# Mutating an antibody Fv against a GIY-YIG nuclease family protein

The target was a small GIY-YIG nuclease family protein from Flavobacteriaceae. The binding site combined an exposed stretch of strand and its adjoining loop with a helical region near the C terminus, and it presented a mixture of leucines, acidic residues and lysines. All structures and outcomes here were computed rather than measured, so every effect on binding is a prediction.

Target sequence: MPYCYILYSPSKNTYYTGFTQTDLTDRISKHNSGFYDKTYSSYCNDWTLYLSIECNDVNQAIKIEKHIKRMKSKVYITNLKKYPEMVDKLLDL

Starting Fv: VH: QVQLVQSGAEVKKPGASVKVSCKASGYTFTNHGIHWVRQAPGQGLEWMGEIRPYNGSTNYNEKFKSRVTMTRDTSTSTVYMELSSLRSEDTAVYYCARGSRTTGLDLWGQGTTVTVSS VL: DIQMTQSPSSLSASVGDRVTITCRASQGILTLLAWYQQKPGKAPKLLIYSADTLYTGVPSRFSGSGSGTDFTFTISSLQPEDIATYYCQQTLSRPWTFGQGTKLEIK

Here is the predicted structure of the unmutated complex.
């Protein structure tokens, strides 16, 4: 199942947006262990799941990921969690 | 208005099958997973499985996997749950619900009572 | 399968009381926990998702917290209409599982 996901690091007060077609728990553990060496996500080791968006296919997950990254806004990210209707709009992209 | 409307109550004998419908309206049917949850009289909630209406893919709780089939009809925005080889222990209210990993089950049908008696 | 254990199984409280219900997961579920309210003869209703986020239209007297294995649901000032059974549910891994429920009554 493809997901677009957002992680939050409490220690760094920062967000990371990615996508995966595999198990989300395994993906987060790999981020925290430094498995994805030389990525922005390896900067932190305390990633927590902030939001996951179940997508219909990988192309939708990529479109949503790119849209979220393009916004470059912590407020947009926190609103996505608070207002599920905003996620509904992303699913229609 | 955003809603899930289920088919009416059923009375069945052991060994029969039951098929419950769940019609979605007021939102984009193919954007959200549909889950089935049952509740035996006086008991808690039990997740049976899910279907993704977009492509019809399913995930069943192993407890029901040999007896449950979930299907959908995108032209009528309806999902179906069929439970075969019914036993008295299958007497319950069956709910369909929309949801996701992050939000849980945010929209519920009214429930369909299935009574299995000899 | 991840087992969810609620405590207490039932409780009795007065209008205006602070009510606390706990939920423990048999293994870590991050913050992927929802709380539901169910009144007799009705479908469950989502109150809180992602451990601490109020669903749209839910009164602010309801709150949730926790991560990992230990989660708490609170009603800050109990109202008569809050009489119901409350369920927690983990949404991390299939099968999704519910706690056994907590029946809340008015003294």
């Amino acid at each position: 199942m493809p997901y677009c996901y957002i992680l939050y690091s409490p220690s760094k007060n920062t967000y990371y947006t990615g996508f995966t077609q595999t198990d989300l728990t395994d993906r987060i553990s790999k981020h925290n262990s430094g498995f994805y060496d030389k990525t922005y996500s390896s900067y932190c080791n305390d990633w927590t799941l902030y939001l996951s968006i179940e997508c219909n296919d990988v192309n939708q997950a990529i479109k949503i990921e790119k849209h979220i990254k393009r916004m470059k806004s912590k407020v947009y990210i926190t609103n996505l969690k608070k207002y599920p209707e905003m996620v509904d709009k992303l699913l229609d992209l | 208005q955003v809603q899930l409307v289920q088919s009416g109550a059923e009375v069945k004998k052991p060994g029969a099958s039951v098929k419950v419908s769940c019609k979605a309206s007021g939102y984009t049917f193919t954007n959200h997973g549909i889950h089935w949850v049952r509740q035996a009289p006086g008991q808690g909630l039990e997740w049976m499985g899910e279907i993704r209406p977009y492509n019809g893919s399913t995930n069943y709780n192993e407890k029901f996997k040999s007896r449950v089939t979930m299907t959908r009809d995108t032209s009528t925005s309806t999902v179906y749950m069929e439970l075969s080889s019914l036993r008295s222990e299958d007497t319950a209210v069956y709910y369909c619900a929309r949801g996701s990993r992050t939000t849980g089950l945010d929209l519920w049908g009214q429930g369909t009572t299935v009574t299995v008696s000899s | 399968d991840i087992q969810m254990t609620q405590s207490p199984s039932s409780l009795s409280a007065s209008v205006g009381d602070r009510v606390t219900i706990t939920c423990r997961a048999s293994q870590g579920i991050l913050t992927l926990l929802a709380w539901y309210q169910q009144k007799p003869g009705k479908a469950p209703k989502l109150l809180i998702y992602s451990a601490d986020t109020l669903y749209t239209g839910v009164p602010s007297r309801f709150s949730g917290s926790g991560s990992g294995t230990d989660f708490t649901f609170t009603i800050s000032s109990l109202q008569p209409e809050d009489i119901a059974t409350y369920y927690c549910q983990q949404t991390l891994s299939r099968p999704w599982t519910f706690g056994q429920g907590t029946k809340l009554e008015i003294k």

HC and LC denote the antibody's heavy and light chains. Numbering runs sequentially along each chain and follows no standard antibody scheme.

In the starting model, HC CDR-H3 lay against the target strand around Leu51 to Glu54. CDR-H1 reached target Asp88, Leu91 and Asp92, while CDR-H2 met the loop at target Asn56. The LC covered target Leu49 and extended to target Lys81. A script chose the mutations, and each step was built on the running best and compared with it.

## 1. HC Y54V

The HC Y54V change was predicted to hurt binding. In CDR-H2, HC Tyr54 had rested against target Asn56 and hydrogen-bonded to target Asp57. Valine still touched Asn56 but could not make the hydrogen bond. It also offered much less surface than a flat ring, and either loss could have contributed. The starting design remained the running best.

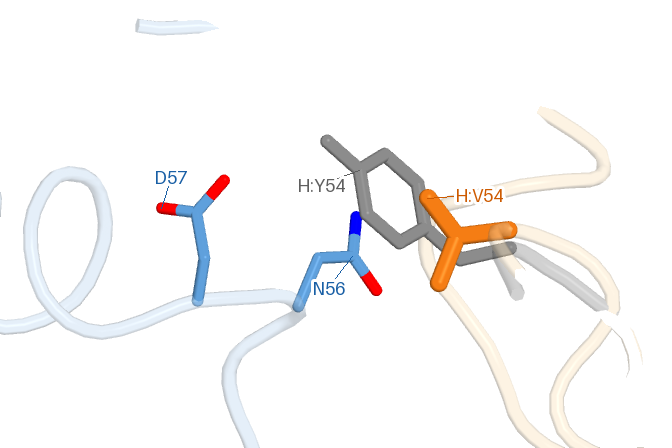
HC Y54V beside target Asn56 and Asp57, with the old side chain in gray, the new one in orange and target residues in blue. Dashes in these pictures mark polar contacts in a single prediction; a bond that most other predictions lack is treated as absent in the text.

## 2. LC Y49K

With LC Y49K in place, predicted binding was much weaker than for the running best. LC Tyr49, a framework residue just ahead of CDR-L2, had hydrogen-bonded to the backbone of target Lys81. The lysine could not be placed reliably in the model, so its contacts were uncertain. Putting a flexible positive side chain near target Lys81 and Lys82, in place of a rigid hydrogen-bonding ring, was plausibly a poor match. Tyrosine stayed.

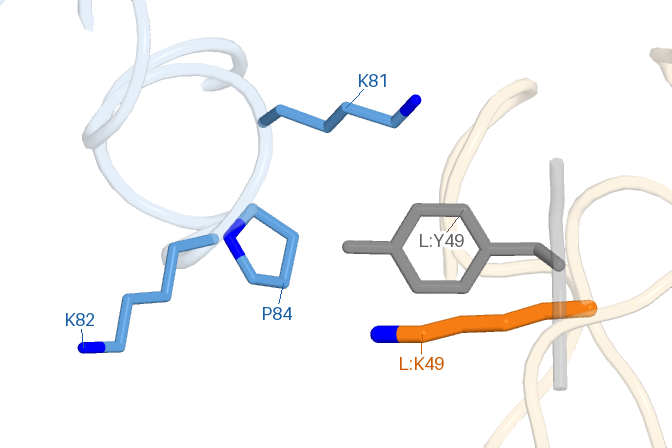
LC Y49K with target Lys81, Lys82 and Pro84.

## 3. LC T53V

Predicted engagement of the target by the LC T53V variant intensified. LC Thr53 in CDR-L2 had only grazed target Lys81, whereas valine settled against it. The two side chains are nearly the same shape, with a methyl replacing the hydroxyl. Lysine has a long hydrocarbon stem beneath its charge, which probably suited the less polar neighbor. This variant became the running best.

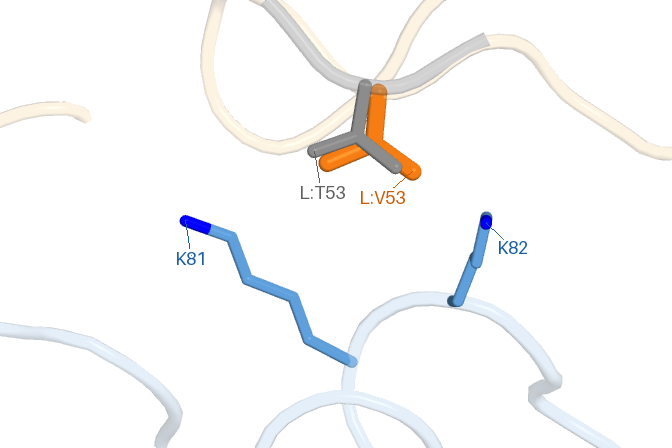
LC T53V with target Lys81 and Lys82.

## 4. HC H32Y

In terms of predicted binding, HC H32Y was neither a gain nor a loss relative to the running best. HC His32 in CDR-H1 had hydrogen-bonded to target Asp88. Tyrosine preserved that bond and added contact with target Leu91. Either ring could apparently serve the aspartate, and the extra nonpolar contact brought no clear benefit. The mutation was not kept.

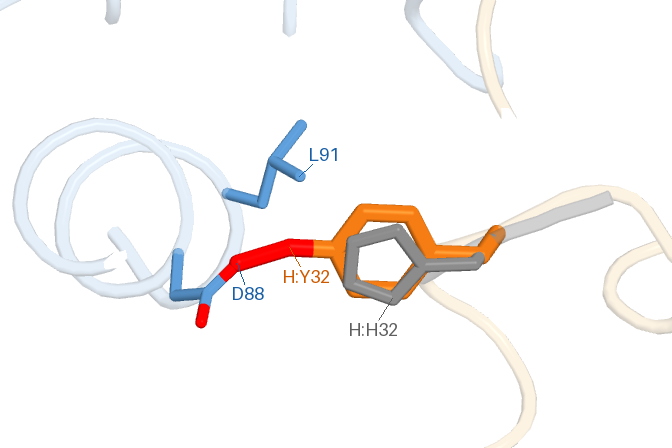
HC H32Y with target Asp88 and Leu91.

## 5. HC T30I/T102Q and LC L30H

With HC T30I/T102Q and LC L30H, the binder appeared in the model to bind just as tightly. HC Thr30 in CDR-H1 had made a backbone hydrogen bond to target Asn56. Isoleucine hardly reached that residue, but neighboring HC Asn31 picked up a bond to it.

In CDR-H3, HC Gln102 retained threonine's contact with target Leu51 and its bond to the backbone of target Ser52, while losing the bond to the serine side chain. In CDR-L1, LC His30 lay against target Leu49 as leucine had. The mutations may each have been harmless or may have offset one another. None was carried forward.

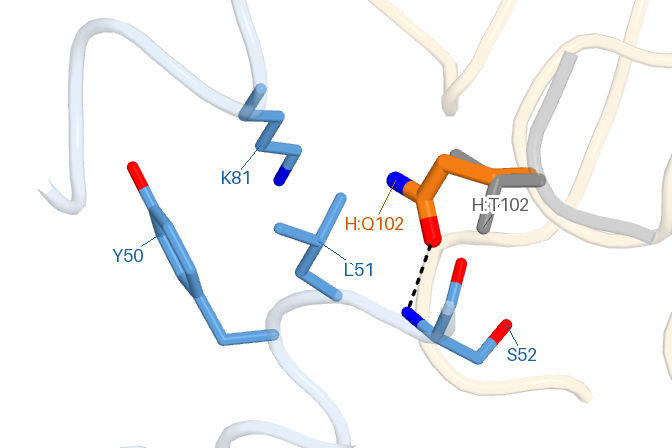
HC T102Q with target Tyr50, Leu51, Ser52 and Lys81.

## 6. LC S50D

The LC S50D change was predicted to be neutral for binding. LC Ser50 in CDR-L2 had scarcely contacted target Lys81, and aspartate formed a salt bridge with it. However, LC Tyr49 lost a hydrogen bond to the backbone of target Lys82 that was present in the running best. That loss may have cancelled the gain, and surface salt bridges often yield little because both charges are already well hydrated. Serine was retained.

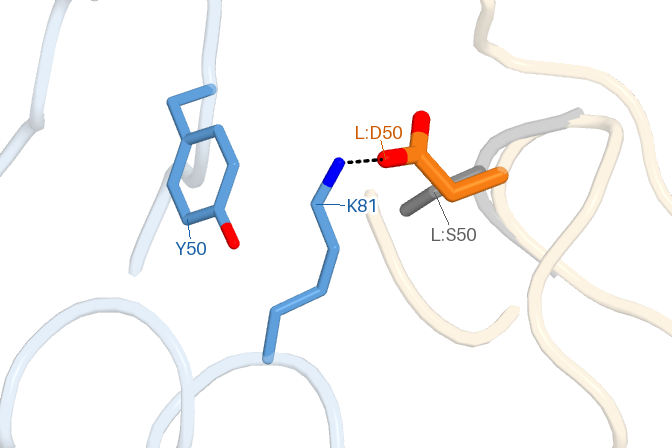
LC S50D with target Tyr50 and Lys81.

## 7. HC Y54F/R101E and LC L30I

With HC Y54F/R101E and LC L30I in place, predicted binding was about the same as for the running best. HC Phe54 kept the contact with target Asn56 but lacked the hydroxyl that had bonded to target Asp57. Set beside the valine result, this hinted that the ring mattered more than the hydroxyl. LC Ile30 maintained the contact with target Leu49.

HC Arg101 in CDR-H3 had touched target Tyr3 and Leu24, hydrogen-bonded to Tyr3, and used its backbone to bond to target Glu54. Glutamate lost the Leu24 contact and brought a like charge close to Glu54, yet kept the other interactions. A backbone bond can survive a charge reversal, which may explain the tolerance. The running best was unchanged.

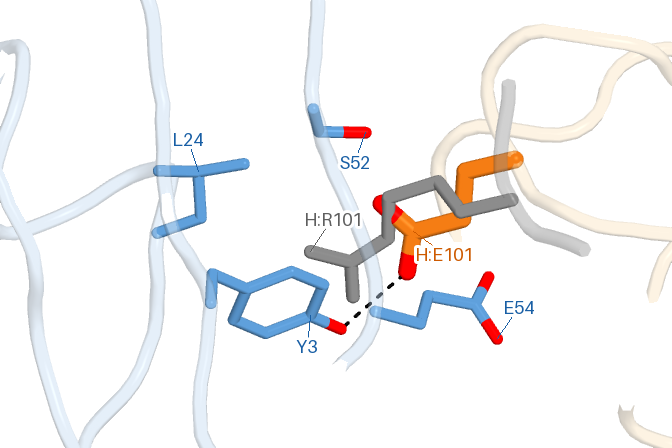
HC R101E with target Tyr3, Leu24, Ser52 and Glu54.

## 8. HC T103K

Predicted engagement of the target by the HC T103K variant waned sharply. HC Thr103 in CDR-H3 had sat against target Pro84. Lysine kept that contact and formed a salt bridge with target Asp88. Elsewhere, LC Asp52 gained a salt bridge with target Lys81, and LC Tyr55 came against Pro84.

Meanwhile, HC His32 lost its bond to Asp88, LC Tyr49 lost its bond to the target Lys82 backbone, and LC Arg94 lost its salt bridge with target Glu54. The long lysine seemed to compete for an aspartate that already had a partner and to shift the wider interface. It was discarded.

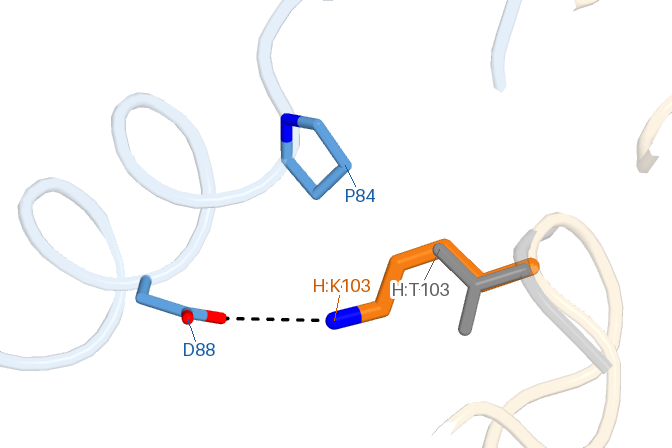
HC T103K with target Pro84 and Asp88.

## 9. HC T102N

In terms of predicted binding, HC T102N was an improvement over the running best. Asparagine stayed against target Leu51 but gave up threonine's hydrogen bonds to the backbone and side chain of target Ser52. The contacts did not explain the gain, although they showed that the design could do without those bonds. The variant, now carrying HC T102N and LC T53V, became the running best.

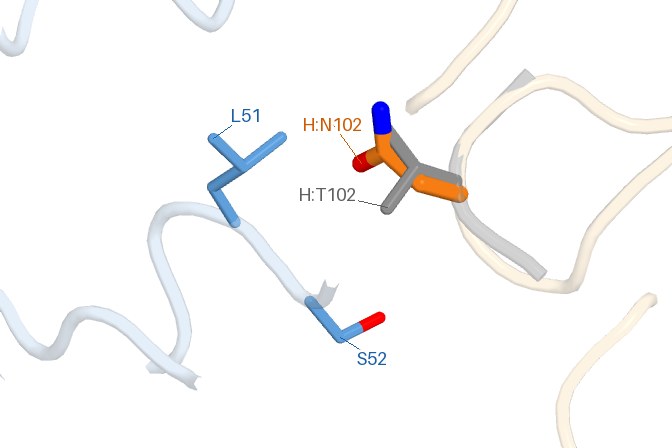
HC T102N with target Leu51 and Ser52.

## 10. HC N31Y/H32Y/N102T

With HC N31Y/H32Y/N102T, the binder appeared in the model to bind far less tightly. HC Asn31 in CDR-H1 had touched target Leu91 and hydrogen-bonded to target Asp92. Tyrosine touched both but made no such bond. HC Tyr32 kept the bond to target Asp88 and leaned against Asp88 and Leu91. HC Thr102 remained on target Leu51 and regained the bond to the target Ser52 backbone. Nearby, HC Arg101 gained a salt bridge with target Glu54, while HC Ser100 lost contact with it.

Reversing the previous step probably cost something, as might the lost Asp92 bond or crowding between adjacent tyrosines. These effects could not be separated, and the set was dropped.

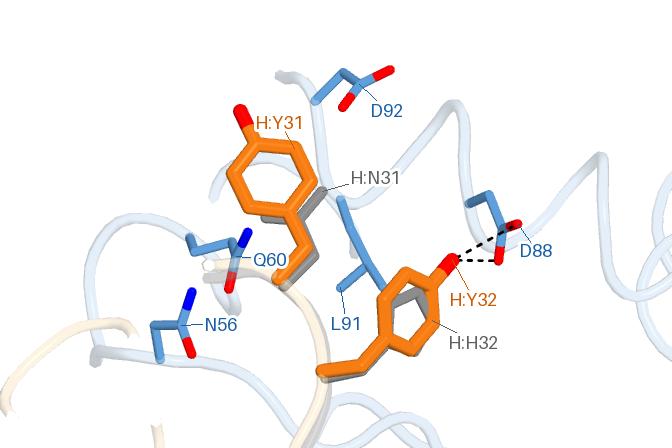
HC N31Y/H32Y with target Asn56, Gln60, Asp88, Leu91 and Asp92.

## 11. HC Y54H

The HC Y54H change was neutral for predicted binding. Histidine lost tyrosine's bond to target Asp57, but it still lay against target Asn56 and now hydrogen-bonded to that residue's backbone and side chain. Across the variants at this position, aromatic rings had been tolerated while valine had not, suggesting that a flat surface against Asn56 was the useful feature. Tyrosine stayed.

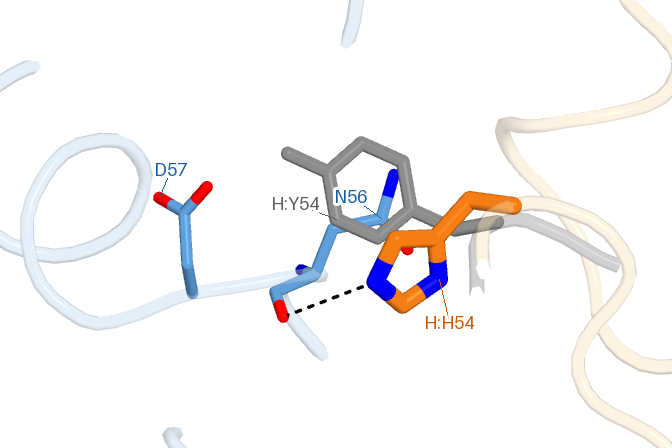
HC Y54H with target Asn56 and Asp57.

## 12. HC N31G/N102D and LC L32I

With HC N31G/N102D and LC L32I in place, predicted binding was far weaker than for the running best. Glycine at HC 31 lost the bond to target Asp92 and nearly all contact with target Leu91. HC Asp102 kept the contact with target Leu51, also touched target Ser52, and bonded to its backbone. In CDR-L1, LC Ile32 met target Leu49 just as leucine had.

Removing the HC 31 side chain and placing a charge against Leu51 were both plausible liabilities, but neither was tested alone. None of the mutations was kept.

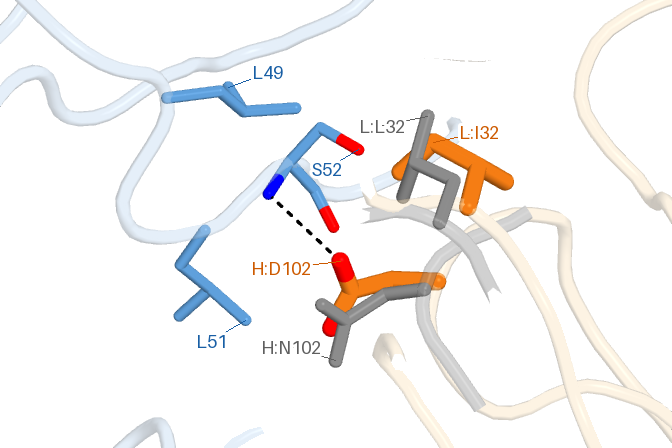
HC N102D and LC L32I with target Leu49, Leu51 and Ser52.

## 13. LC L92Y

Predicted engagement of the target by the LC L92Y variant persisted unchanged. LC Leu92 in CDR-L3 had just brushed target Thr25. The longer tyrosine made fuller contact but formed no hydrogen bond, and a ring resting on a small polar residue apparently added little. The running best kept its leucine.

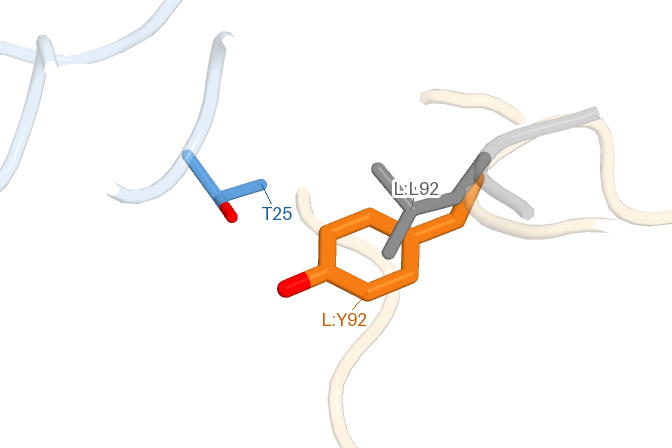
LC L92Y with target Thr25.

## 14. HC N31H and LC T91Y/L92Y

In terms of predicted binding, HC N31H with LC T91Y/L92Y was an improvement over the running best. HC His31 kept asparagine's contact with target Leu91 and its bond to target Asp92, while lying closer against Asp92 and adding a bond to target Asp88. LC Tyr92 now hydrogen-bonded to target Asp23 and Thr25. LC 91, also in CDR-L3, made no persistent target contact as either threonine or tyrosine.

The interface also rearranged. HC Arg101 gained hydrogen bonds to the backbone of target Glu54, including one from its own backbone, and bonded to target Asn56. HC Thr30 and Arg52 lost their bonds to Asn56, and Arg52 lost its salt bridge with Glu54.

Histidine's polar ring seemed well suited to the aspartates, and LC Tyr91 may have helped position its neighbor. Since LC L92Y alone had been neutral, the gain presumably needed at least one of the other mutations. All were carried forward in the new running best.

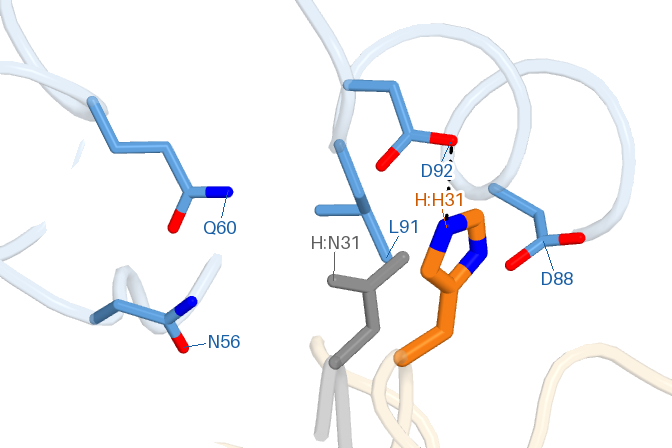
HC N31H with target Asn56, Gln60, Asp88, Leu91 and Asp92.

## 15. LC L32Y/V53L/Y55R

With LC L32Y/V53L/Y55R, the binder appeared in the model to bind much less tightly. LC Tyr32 still met target Leu49, and LC Leu53 still met target Lys81. In CDR-L2, LC Tyr55 had lightly touched target Pro84, whereas arginine found no lasting partner. Across the interface, HC Arg101 lost its newly gained bonds to the target Glu54 backbone and to target Asn56.

The larger side chains may have pushed the Fv out of register, and the added positive charge may have been unwelcome near the target's lysines. No single mutation could be blamed, and the set was dropped.

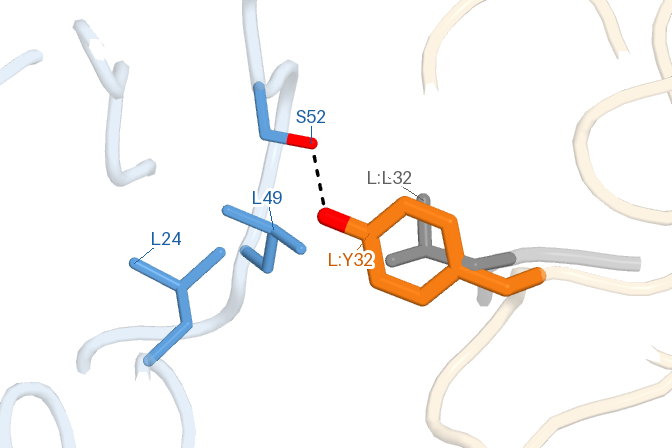
LC L32Y with target Leu24, Leu49 and Ser52.

## The final design

The best design overall came from step 14 and carried HC N31H/T102N and LC T53V/T91Y/L92Y. It was predicted to bind far better than the starting Fv, and its interface was modeled with confidence.

Final Fv: VH: QVQLVQSGAEVKKPGASVKVSCKASGYTFTHHGIHWVRQAPGQGLEWMGEIRPYNGSTNYNEKFKSRVTMTRDTSTSTVYMELSSLRSEDTAVYYCARGSRNTGLDLWGQGTTVTVSS VL: DIQMTQSPSSLSASVGDRVTITCRASQGILTLLAWYQQKPGKAPKLLIYSADVLYTGVPSRFSGSGSGTDFTFTISSLQPEDIATYYCQQYYSRPWTFGQGTKLEIK

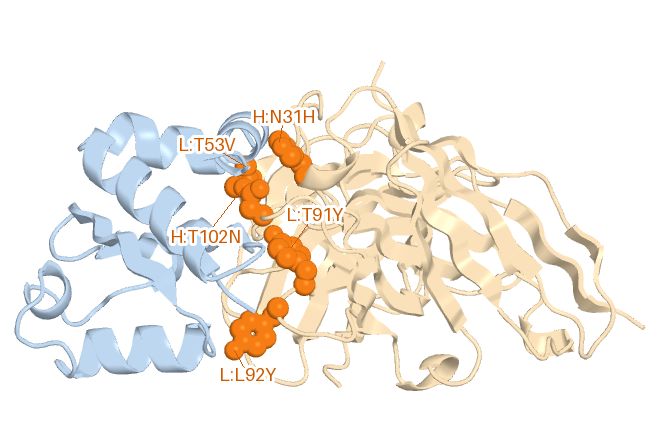
The whole final complex, with the target in pale blue, the binder in pale orange and side chains that differ from the start as orange spheres.

## What this target wants from a binder

At the acidic helical patch, the predictions favored hydrogen-bonding side chains, with HC His31 and His32 serving target Asp88 and His31 also reaching target Asp92 and Leu91. Along the strand, they favored neutral HC Asn102 against target Leu51 and Val87, with compact HC Thr103 beside target Pro84. HC Arg101 bonded to the target Glu54 backbone and to Asn56, and LC Arg94 paired with the Glu54 charge. An aromatic ring at HC 54 suited target Asn56.

Around target Lys81, the predictions favored LC Tyr49 for backbone hydrogen bonding and small, nonpolar LC Val53 for packing, with LC Asp52 supplying a salt bridge in the final model. LC Leu30 and Leu32 covered target Leu49. LC Tyr92 bonded to target Asp23 and Thr25, though it was part of a predicted gain only alongside HC His31 and LC Tyr91.

The clearest things to avoid were lysine at LC 49 or HC 103 and valine at HC 54. Evidence against tyrosine or glycine at HC 31, aspartate at HC 102, and bulkier residues at LC 32 and 53 or arginine at LC 55 came only from combinations. A new salt bridge or hydrogen bond was no guarantee of stronger predicted binding, particularly when existing contacts were lost in exchange.